Fitting an antibody to the charged face of a thioesterase domain

How can a binder grip a surface where carboxylates and arginines lie among aromatic rings and exposed backbone? Polar groups need new partners when they lose water, while rings favor close packing. This site, formed mainly by strands and loops of a thioesterase domain-containing protein, poses both demands. All structures and outcomes here are computed rather than measured, with each effect resting on how a structure prediction model rates the interface.

Target sequence: MIDKLAAALPTTQAKRDTTALLKGVPFAAFLGVRLELAGDELTAHLPFAPHLIGNPMIPALHGGVIGAFMEITAMAQLALHKNFEQAPKPIDVTVQYLRSGRAEETYARAIVNRVGRTVANVEVTAWQDQIAHPIATLQAHFLLA

Starting antibody Fv: VH: QVQLKQSDAELVKPGASVKISCKASGYDFTDFNMHWVKQKPEQGLDWIGYINPSSGYTKYNEKFKDKVTLTADKSSSTASMHLNSLTSEDSAVYFCKRGNFPPDYWGQGTTLTVSS VL: DILMTQSHKFMSTSVGDRVSITCKASQDLEKYLAWYQQKPGRSPKVLIYSISKRNTGVPDRFTGSGSGTDFTLTISNVQSEDLTDYFCQQYVSIKLTFGVGTKLELK

Predicted starting complex, target first:
Amino acid sequence: MIDKLAAALPTTQAKRDTTALLKGVPFAAFLGVRLELAGDELTAHLPFAPHLIGNPMIPALHGGVIGAFMEITAMAQLALHKNFEQAPKPIDVTVQYLRSGRAEETYARAIVNRVGRTVANVEVTAWQDQIAHPIATLQAHFLLA
Amino acid sequence: QVQLKQSDAELVKPGASVKISCKASGYDFTDFNMHWVKQKPEQGLDWIGYINPSSGYTKYNEKFKDKVTLTADKSSSTASMHLNSLTSEDSAVYFCKRGNFPPDYWGQGTTLTVSS
Amino acid sequence: DILMTQSHKFMSTSVGDRVSITCKASQDLEKYLAWYQQKPGRSPKVLIYSISKRNTGVPDRFTGSGSGTDFTLTISNVQSEDLTDYFCQQYVSIKLTFGVGTKLELK
Repeated sequence: MIDKLAAALPTTQAKRDTTALLKGVPFAAFLGVRLELAGDELTAHLPFAPHLIGNPMIPALHGGVIGAFMEITAMAQLALHKNFEQAPKPIDVTVQYLRSGRAEETYARAIVNRVGRTVANVEVTAWQDQIAHPIATLQAHFLLA
Repeated sequence: QVQLKQSDAELVKPGASVKISCKASGYDFTDFNMHWVKQKPEQGLDWIGYINPSSGYTKYNEKFKDKVTLTADKSSSTASMHLNSLTSEDSAVYFCKRGNFPPDYWGQGTTLTVSS
Repeated sequence: DILMTQSHKFMSTSVGDRVSITCKASQDLEKYLAWYQQKPGRSPKVLIYSISKRNTGVPDRFTGSGSGTDFTLTISNVQSEDLTDYFCQQYVSIKLTFGVGTKLELK
């Protein structure tokens, strides 16, 4: 997943083309992830679809879907931050699930806290109503090639 | 270049229904939500709602949920807003707007006049 | 709903002056505030987003500032084409809300 997103980098940075960022990441297409680049700020969208439901009683989105969505968001933001010849590799990923995701669209933004020579630190916030009231957060470190 | 071209001004009678369209070009129509905004002269802007053109998912401002239906046609790259049971309070300029977040792109506006 | 208040509906200025238009939100917006310019009969155009980031093609004389709930659009060296309407918009919520606008007029 992350490796294929990184392979799209040279095209997307030159054109700022979010479609190319997700090309070659079939799981992003399965989830229906879209990237909105507005100015220099990237927001990822997870459109609702019935196959994303993990708990049909509430209903609630699958925790694994939300987690994968945030990882894709982190990599997309990192890919816009710096050109990489090889895909960055996750060293660790920590996810905090704060509240259930409803059967609605979900949004995410990432903050790149640091891009060193060897390691990058990225944080992701996912929300449905207001960004100040997230449903989940992710923190990850990536090994840079 | 991103362009949103809206349908022409409408003059309609109270009680009728109307469809206002917004044709998108210069980008992949399904990549961005299409929002709709109402502007009355000398008054503020009111957010109406959005549609996801890929899935058909809609979200409405509660104020407009019984007045408005949003649709999108992927084959023609056209988003449409249907207003029912028109009254003079619906007379306004209506804009389509691409994207959830600024910077965004706005259509030229469609003037709706509801008059007996 | 997040209420956006622009306390001055009209402001008078002269070409070459510096003018500041204010906007107050009913809750902390973090950085999710934009300023729009709208000329009569035209669609809104975004000038500033994320409080202080100028959109592409917007002249340097437009600056945005503020934090929390209090925000300011400043126009330095006002030009005749700047004598039009300005409104703020929050986008911390997908349910967008807007200020009612401030019309900048010739003194």

Numbering runs sequentially along each chain. Antibody residues are marked heavy or light, and the rest belong to the target. Each design is built from and compared with the template, the best design so far.

What happens with heavy Phe101 to Pro in CDR-H3, light Tyr49 to Phe in the framework and light Ser50 to Ile in CDR-L2?

Predicted binding is much weaker, so the starting antibody remains the template. There, heavy Phe101 rests on Thr43 and hydrogen-bonds through its backbone to Glu36, while light Tyr49 and light Ser50 bond to Asp40 and Glu41, respectively. The variant cannot be placed reliably, but removing a backbone NH and both hydroxyls plausibly deprives these acids of donors.

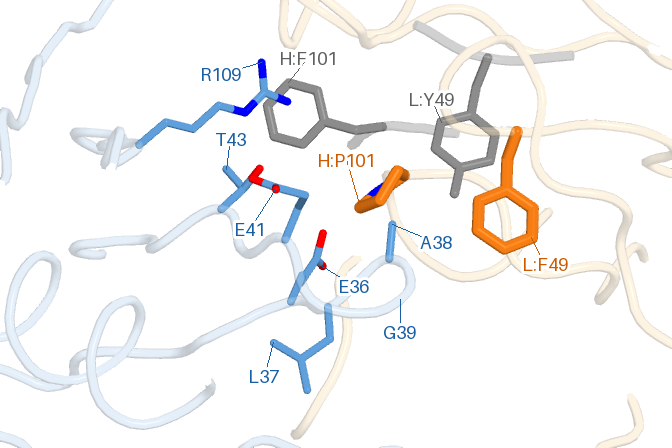
Heavy Phe101 to Pro and light Tyr49 to Phe near Glu36, Glu41 and Thr43, with old side chains gray, new ones orange and target residues blue. These views use one predicted model apiece and draw its polar contacts as dashes; some don't hold up in repeat predictions, and the text doesn't count them.

What follows from heavy Asn33 to Thr in CDR-H1 with heavy Phe101 to Trp?

Predicted binding is stronger, and both mutations carry forward. Heavy 33 trades hydrogen bonds to Arg34 and Glu105 for a backbone bond to Glu36. Heavy 101 loses its own Glu36 bond but reaches beyond Thr43 to Arg109 and Trp127, so broader packing may explain the gain.

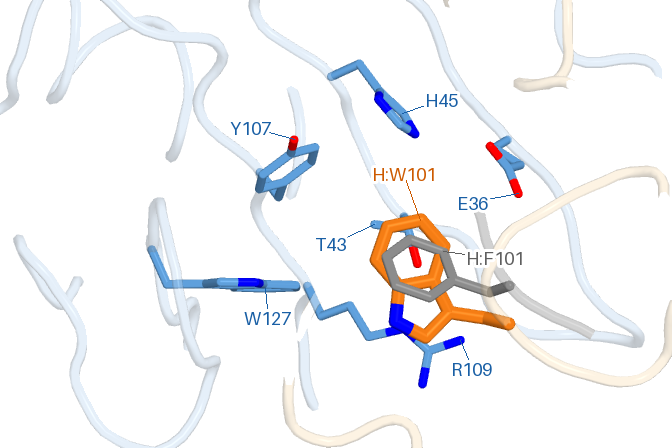
Heavy Phe101 to Trp beside Thr43, Arg109 and Trp127.

How does heavy Phe32 to Ser in CDR-H1 fare alongside light Tyr32 to Trp in CDR-L1?

The pair makes predicted binding far weaker and is dropped. In the template, heavy Phe32 lies against Glu36 and Leu37, and light Tyr32 against Ile131. Without a trustworthy structure, lost packing and crowding are only possible explanations.

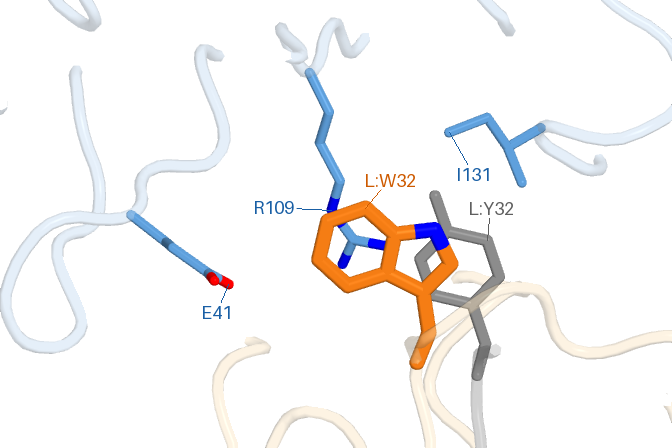
Light Tyr32 to Trp near Glu41, Arg109 and Ile131.

What about heavy Asp31 to Pro in CDR-H1, heavy Ser54 to Glu in CDR-H2 and light Ser93 to Asn in CDR-L3?

The template stays, as predicted binding is much weaker. Heavy 31 exchanges hydrogen bonds to Thr18 and Thr19 for a backbone bond to Arg34. Despite its opposite charge, heavy Glu54 only grazes Arg34, where serine packs. Light Asn93 gains contact with Gln130 and the Ile131 backbone, apparently too little compensation.

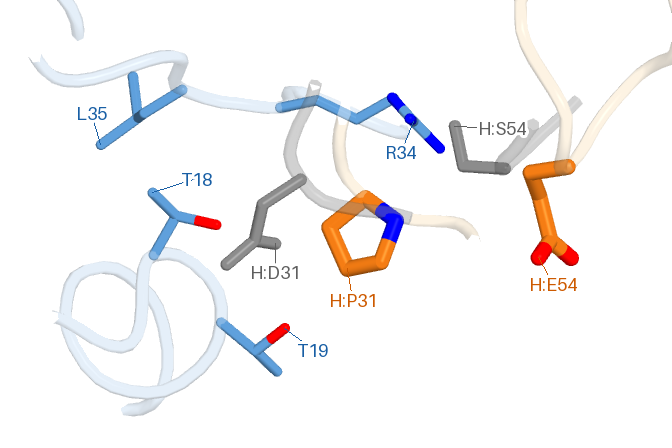
Heavy Asp31 to Pro and heavy Ser54 to Glu near Thr18, Thr19 and Arg34.

What comes of heavy Asp31 to Thr, heavy Asn52 to Trp in CDR-H2 and light Ile94 to Val in CDR-L3?

Predicted binding is weaker, and none is kept. Heavy Trp52 preserves a bond to Glu105 and adds packing against Arg34, His45 and Pro47. However, heavy 31 loses its Thr18 and Thr19 bonds and light 94 its backbone pairing with Asp129, which may outweigh the added surface.

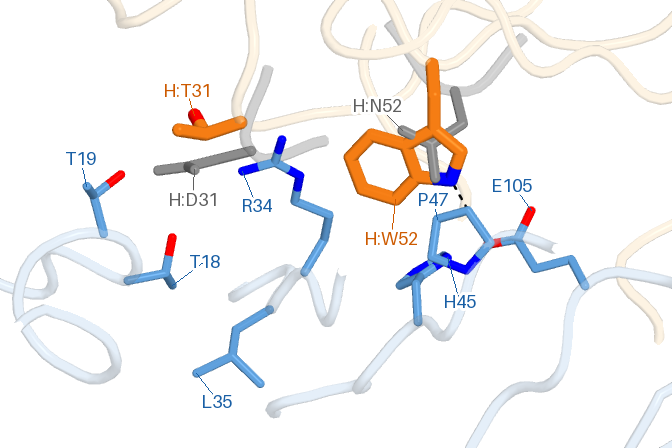
Heavy Asn52 to Trp and heavy Asp31 to Thr near Thr19, Arg34, His45 and Glu105.

How do heavy Asp31 to Trp, light Lys53 to Asn in CDR-L2 and light Ser93 to Tyr perform?

They give far weaker predicted binding and are discarded. The mutations remove the aspartate bonded to Thr18 and Thr19 and the lysine salt-bridged to Asp40, and put a ring where serine skims Asp129 and Gln130. No dependable structure shows which matters.

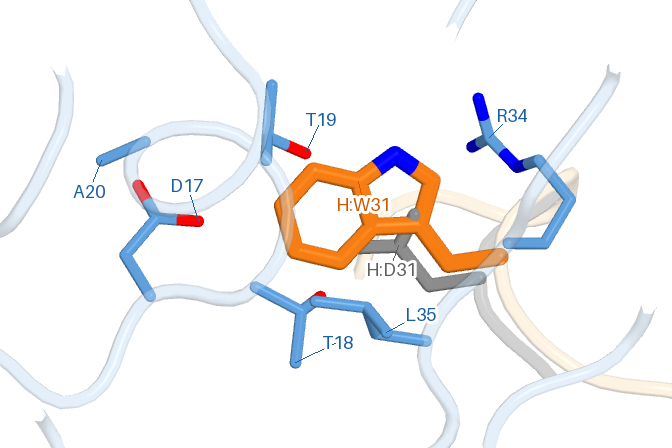
Heavy Asp31 to Trp, overlaid on the template pose, near Asp17, Thr18 and Thr19.

What if heavy Tyr50 to Leu in CDR-H2 accompanies heavy Gly99 to Leu in CDR-H3?

Predicted binding is about unchanged, and the template stands. Heavy 50 loses its hydrogen bond to Tyr107, while heavy Leu99 settles against Glu36, which glycine hardly reaches. The antibody shifts and CDR-H3 gains bonds to the Leu37 backbone, perhaps balancing the losses.

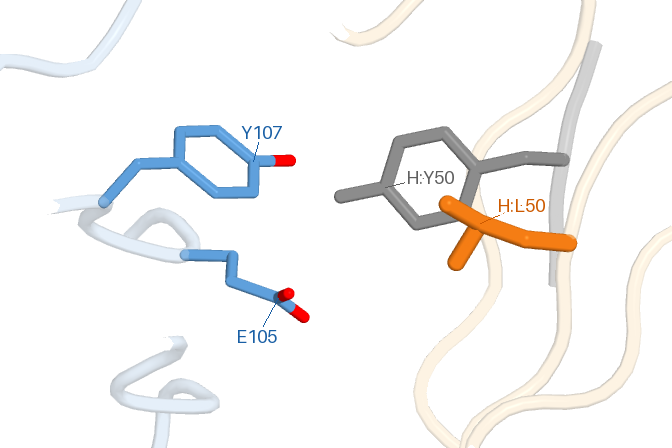
Heavy Tyr50 to Leu beside Glu105 and Tyr107.

What results from heavy Phe32 to Tyr, heavy Thr33 to Asn and heavy Trp101 to Thr?

Stronger predicted binding makes this the template. In a shifted pose, heavy Tyr32 still covers Glu36, and heavy Asn33 recovers its bonds to Arg34 and Glu105. Heavy Thr101 gives up the indole's packing but hydrogen-bonds to Glu36 and touches Ala38. Polar pairing seemingly can offset lost aromatic surface.

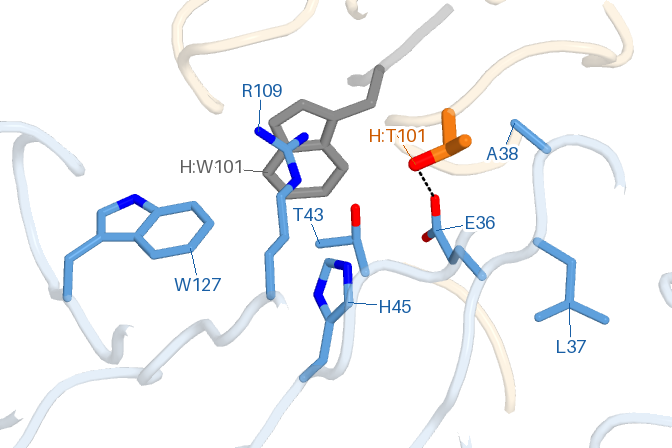
Heavy Trp101 to Thr near Glu36, Ala38, Thr43 and Trp127.

How does the interface respond to light Tyr32 to Ile and light Lys53 to Met?

Predicted binding becomes much weaker, so neither is retained. The template's tyrosine leans on Arg109, and its lysine pairs with Asp40. Methionine offers similar length without charge, suggesting a lost attraction, though the variant's placement is uncertain.

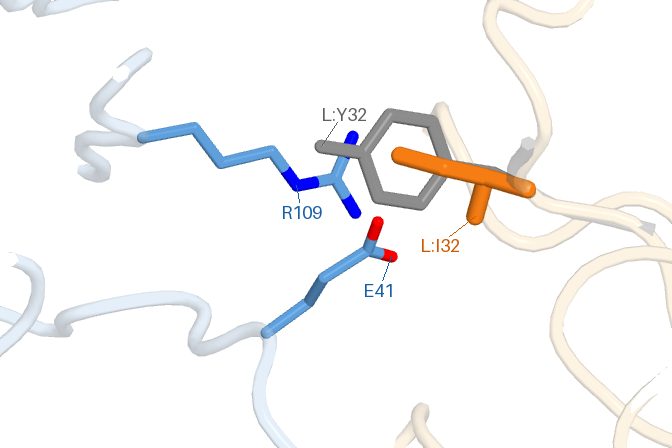
Light Tyr32 to Ile, overlaid on the template pose, near Glu41 and Arg109.

What do heavy Asn100 to Thr and heavy Thr101 to Trp in CDR-H3 do with light Val92 to Leu in CDR-L3?

Together they make predicted binding stronger and carry forward. The pose shifts, and heavy Thr100 adds hydrogen bonding to Glu36 and packing against His45. Heavy Trp101 nestles among Glu36, Thr43, His45, Tyr107 and Trp127, bonding to His45 instead of Glu36. Light 92 swaps a backbone bond to Arg109 for contact with Gln130. Filling the aromatic patch is a plausible source of the gain.

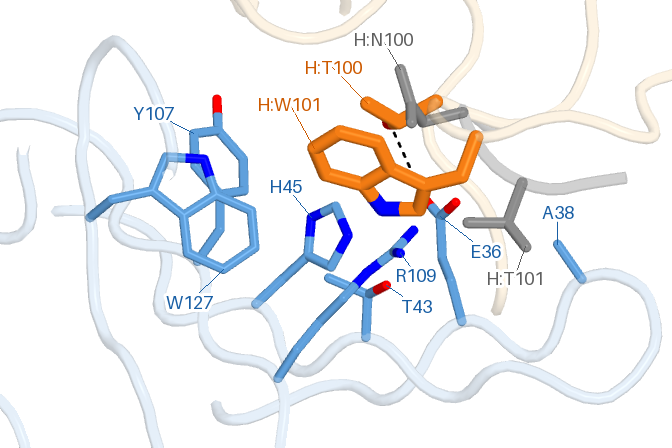
Heavy Thr101 to Trp and heavy Asn100 to Thr near Glu36, His45, Tyr107 and Trp127.

What is the effect of light Gln27 to His in CDR-L1 with light Ser93 to Asn?

Predicted binding is far weaker, leaving the template in place. Light 27 loses its hydrogen bond to Gln130, although light Asn93 now packs there. Heavy-chain bonds to Leu37, His45 and Glu105 also vanish, suggesting that the disturbance spreads.

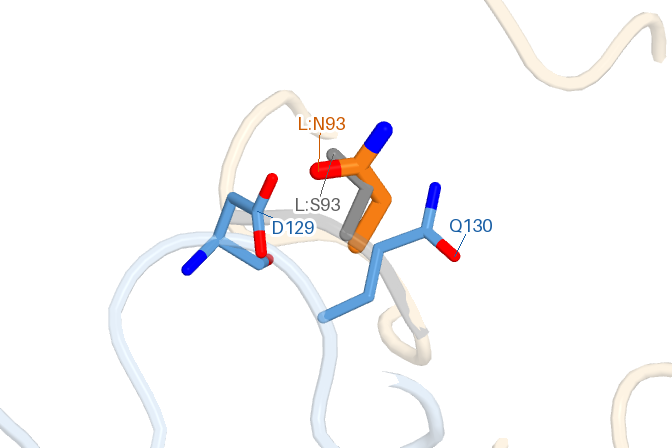
Light Ser93 to Asn beside Asp129 and Gln130.

Where do heavy Tyr32 to Phe, heavy Thr100 to Asn and light Glu30 to Gln in CDR-L1 lead?

They lead to much weaker predicted binding and are set aside. Lacking the hydroxyl, heavy Phe32 loses the bond to the Leu37 backbone, and heavy Asn100 merely brushes Glu36 and His45. Light 30 stays peripheral, making the heavy mutations the likelier cause.

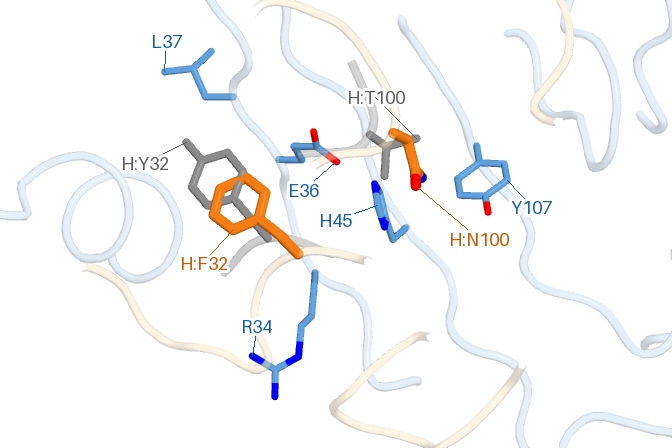
Heavy Tyr32 to Phe and heavy Thr100 to Asn near Glu36, Leu37 and His45.

What changes with heavy Lys59 to Ile in CDR-H2 and heavy Thr100 to Lys?

Predicted binding is much weaker, and the template holds. Heavy 59 loses its salt bridge to Glu104. As the antibody shifts, heavy Lys100 leaves Glu36 and His45 for Leu37, perhaps because lysine is too long for threonine's niche.

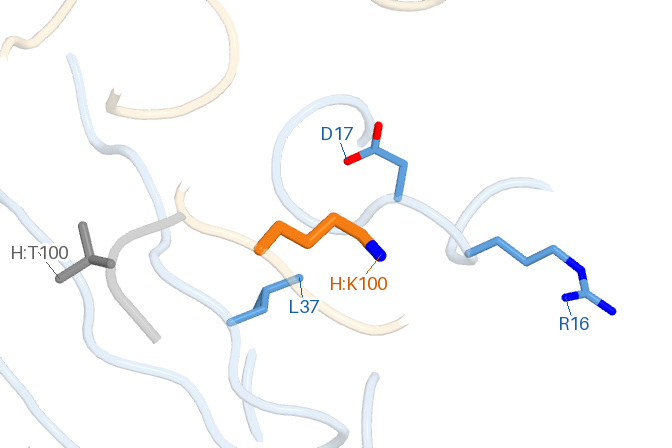
Heavy Thr100 to Lys near Arg16, Asp17 and Leu37, with the template overlaid on the new pose.

How does CDR-H2 take heavy Tyr50 to Phe, heavy Ser54 to Leu and heavy Tyr57 to Lys?

With far weaker predicted binding, this design is dropped. In the template, heavy Tyr50 bonds to Glu105 and Tyr107, heavy Tyr57 covers Phe48, Glu104 and Glu105, and heavy Ser54 skims Arg34. Losing the tyrosine contacts may be costly, but no reliable pose confirms this.

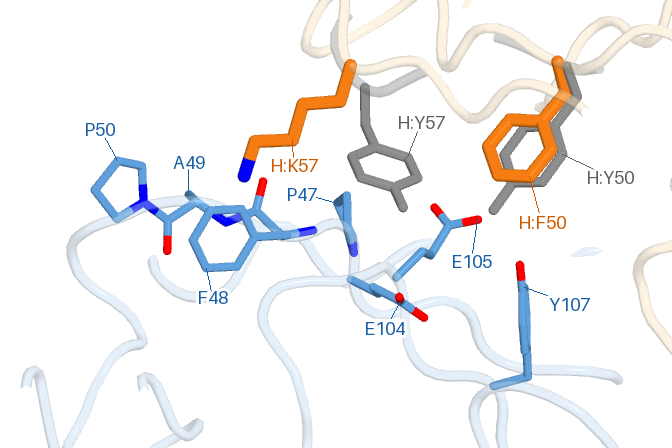
Heavy Tyr57 to Lys and heavy Tyr50 to Phe, overlaid on the template pose, near Phe48, Glu105 and Tyr107.

What happens with heavy Asp31 to Tyr, heavy Tyr57 to Asn and light Leu92 to Val?

Predicted binding is stronger, giving a new template. Heavy Tyr31 gives up the Thr19 bond, lies against Arg34 and bonds to the Leu35 backbone. Heavy Asn57 replaces ring packing with a bond to the Phe48 backbone. Light Val92 moves from Gln130 to Ile131, packing and pairing backbones. Each now engages the target's main chain, a possible shared advantage.

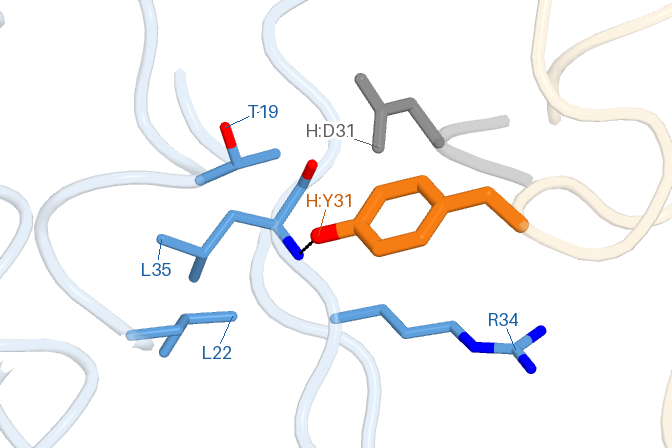
Heavy Asp31 to Tyr near Thr19, Arg34 and Leu35.

What follows from heavy Tyr31 to Asp, heavy Trp101 to Phe and light Asn55 to His in CDR-L2?

Predicted binding is weaker, so the template remains. Heavy Asp31 makes only a backbone bond to Arg34. Heavy Phe101 keeps Thr43, Tyr107 and Trp127 but loses His45, having no ring NH to donate. Light 55 makes no lasting contact either way, which points toward the heavy mutations.

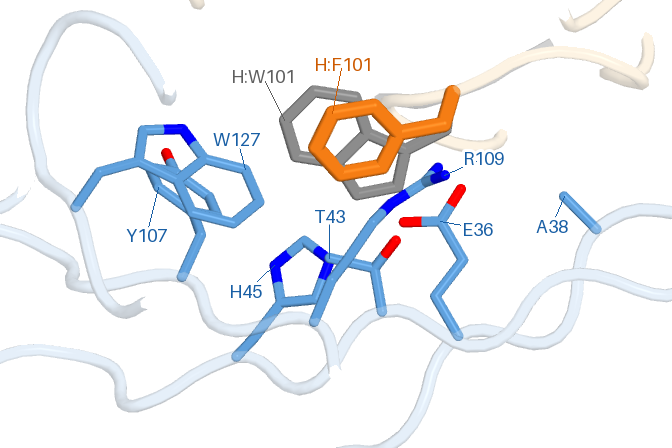
Heavy Trp101 to Phe near Thr43, His45, Tyr107 and Trp127.

The best design overall carries heavy Asp31 to Tyr, heavy Phe32 to Tyr, heavy Tyr57 to Asn, heavy Asn100 to Thr and heavy Phe101 to Trp, with the original light chain. Its interface is confidently modelled, and its predicted binding is much stronger than the starting antibody's.

Its sequence: VH: QVQLKQSDAELVKPGASVKISCKASGYDFTYYNMHWVKQKPEQGLDWIGYINPSSGNTKYNEKFKDKVTLTADKSSSTASMHLNSLTSEDSAVYFCKRGTWPPDYWGQGTTLTVSS VL: DILMTQSHKFMSTSVGDRVSITCKASQDLEKYLAWYQQKPGRSPKVLIYSISKRNTGVPDRFTGSGSGTDFTLTISNVQSEDLTDYFCQQYVSIKLTFGVGTKLELK

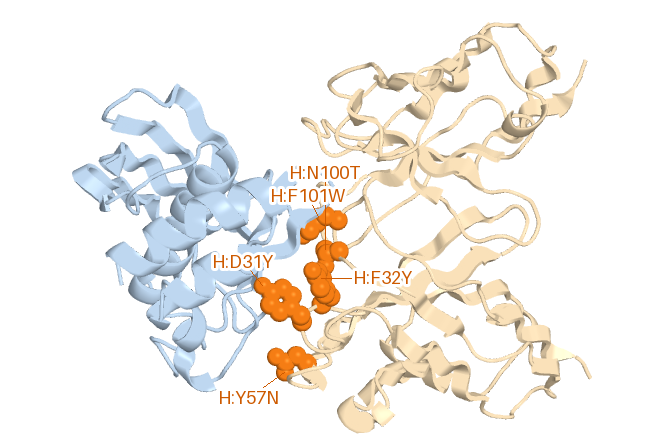
The whole complex, with the target pale blue, the antibody pale orange and mutated side chains as orange spheres.

Because the mutations come in groups, preferences at single positions remain inferences. At the center, the predictions favor compact, polar heavy Thr100 against Glu36 and His45, and heavy Trp101 across the Tyr107 and Trp127 patch, although threonine serves there in another pose. Around these, they favor rings at heavy 31 and 32, hydrogen-bonding asparagines at heavy 33 and 57, and branched hydrophobic residues at light 92 and 94 that pair backbones with Ile131 and Asp129. Positive charges at light 53 and heavy 59 suit Asp40 and Glu104, while light Gln27, light Tyr49 and light Ser50 supply polar partners. The predictions argue against stripping those charges and donors, replacing light Tyr32, enlarging light Ser93, or putting proline at heavy 31 or 101.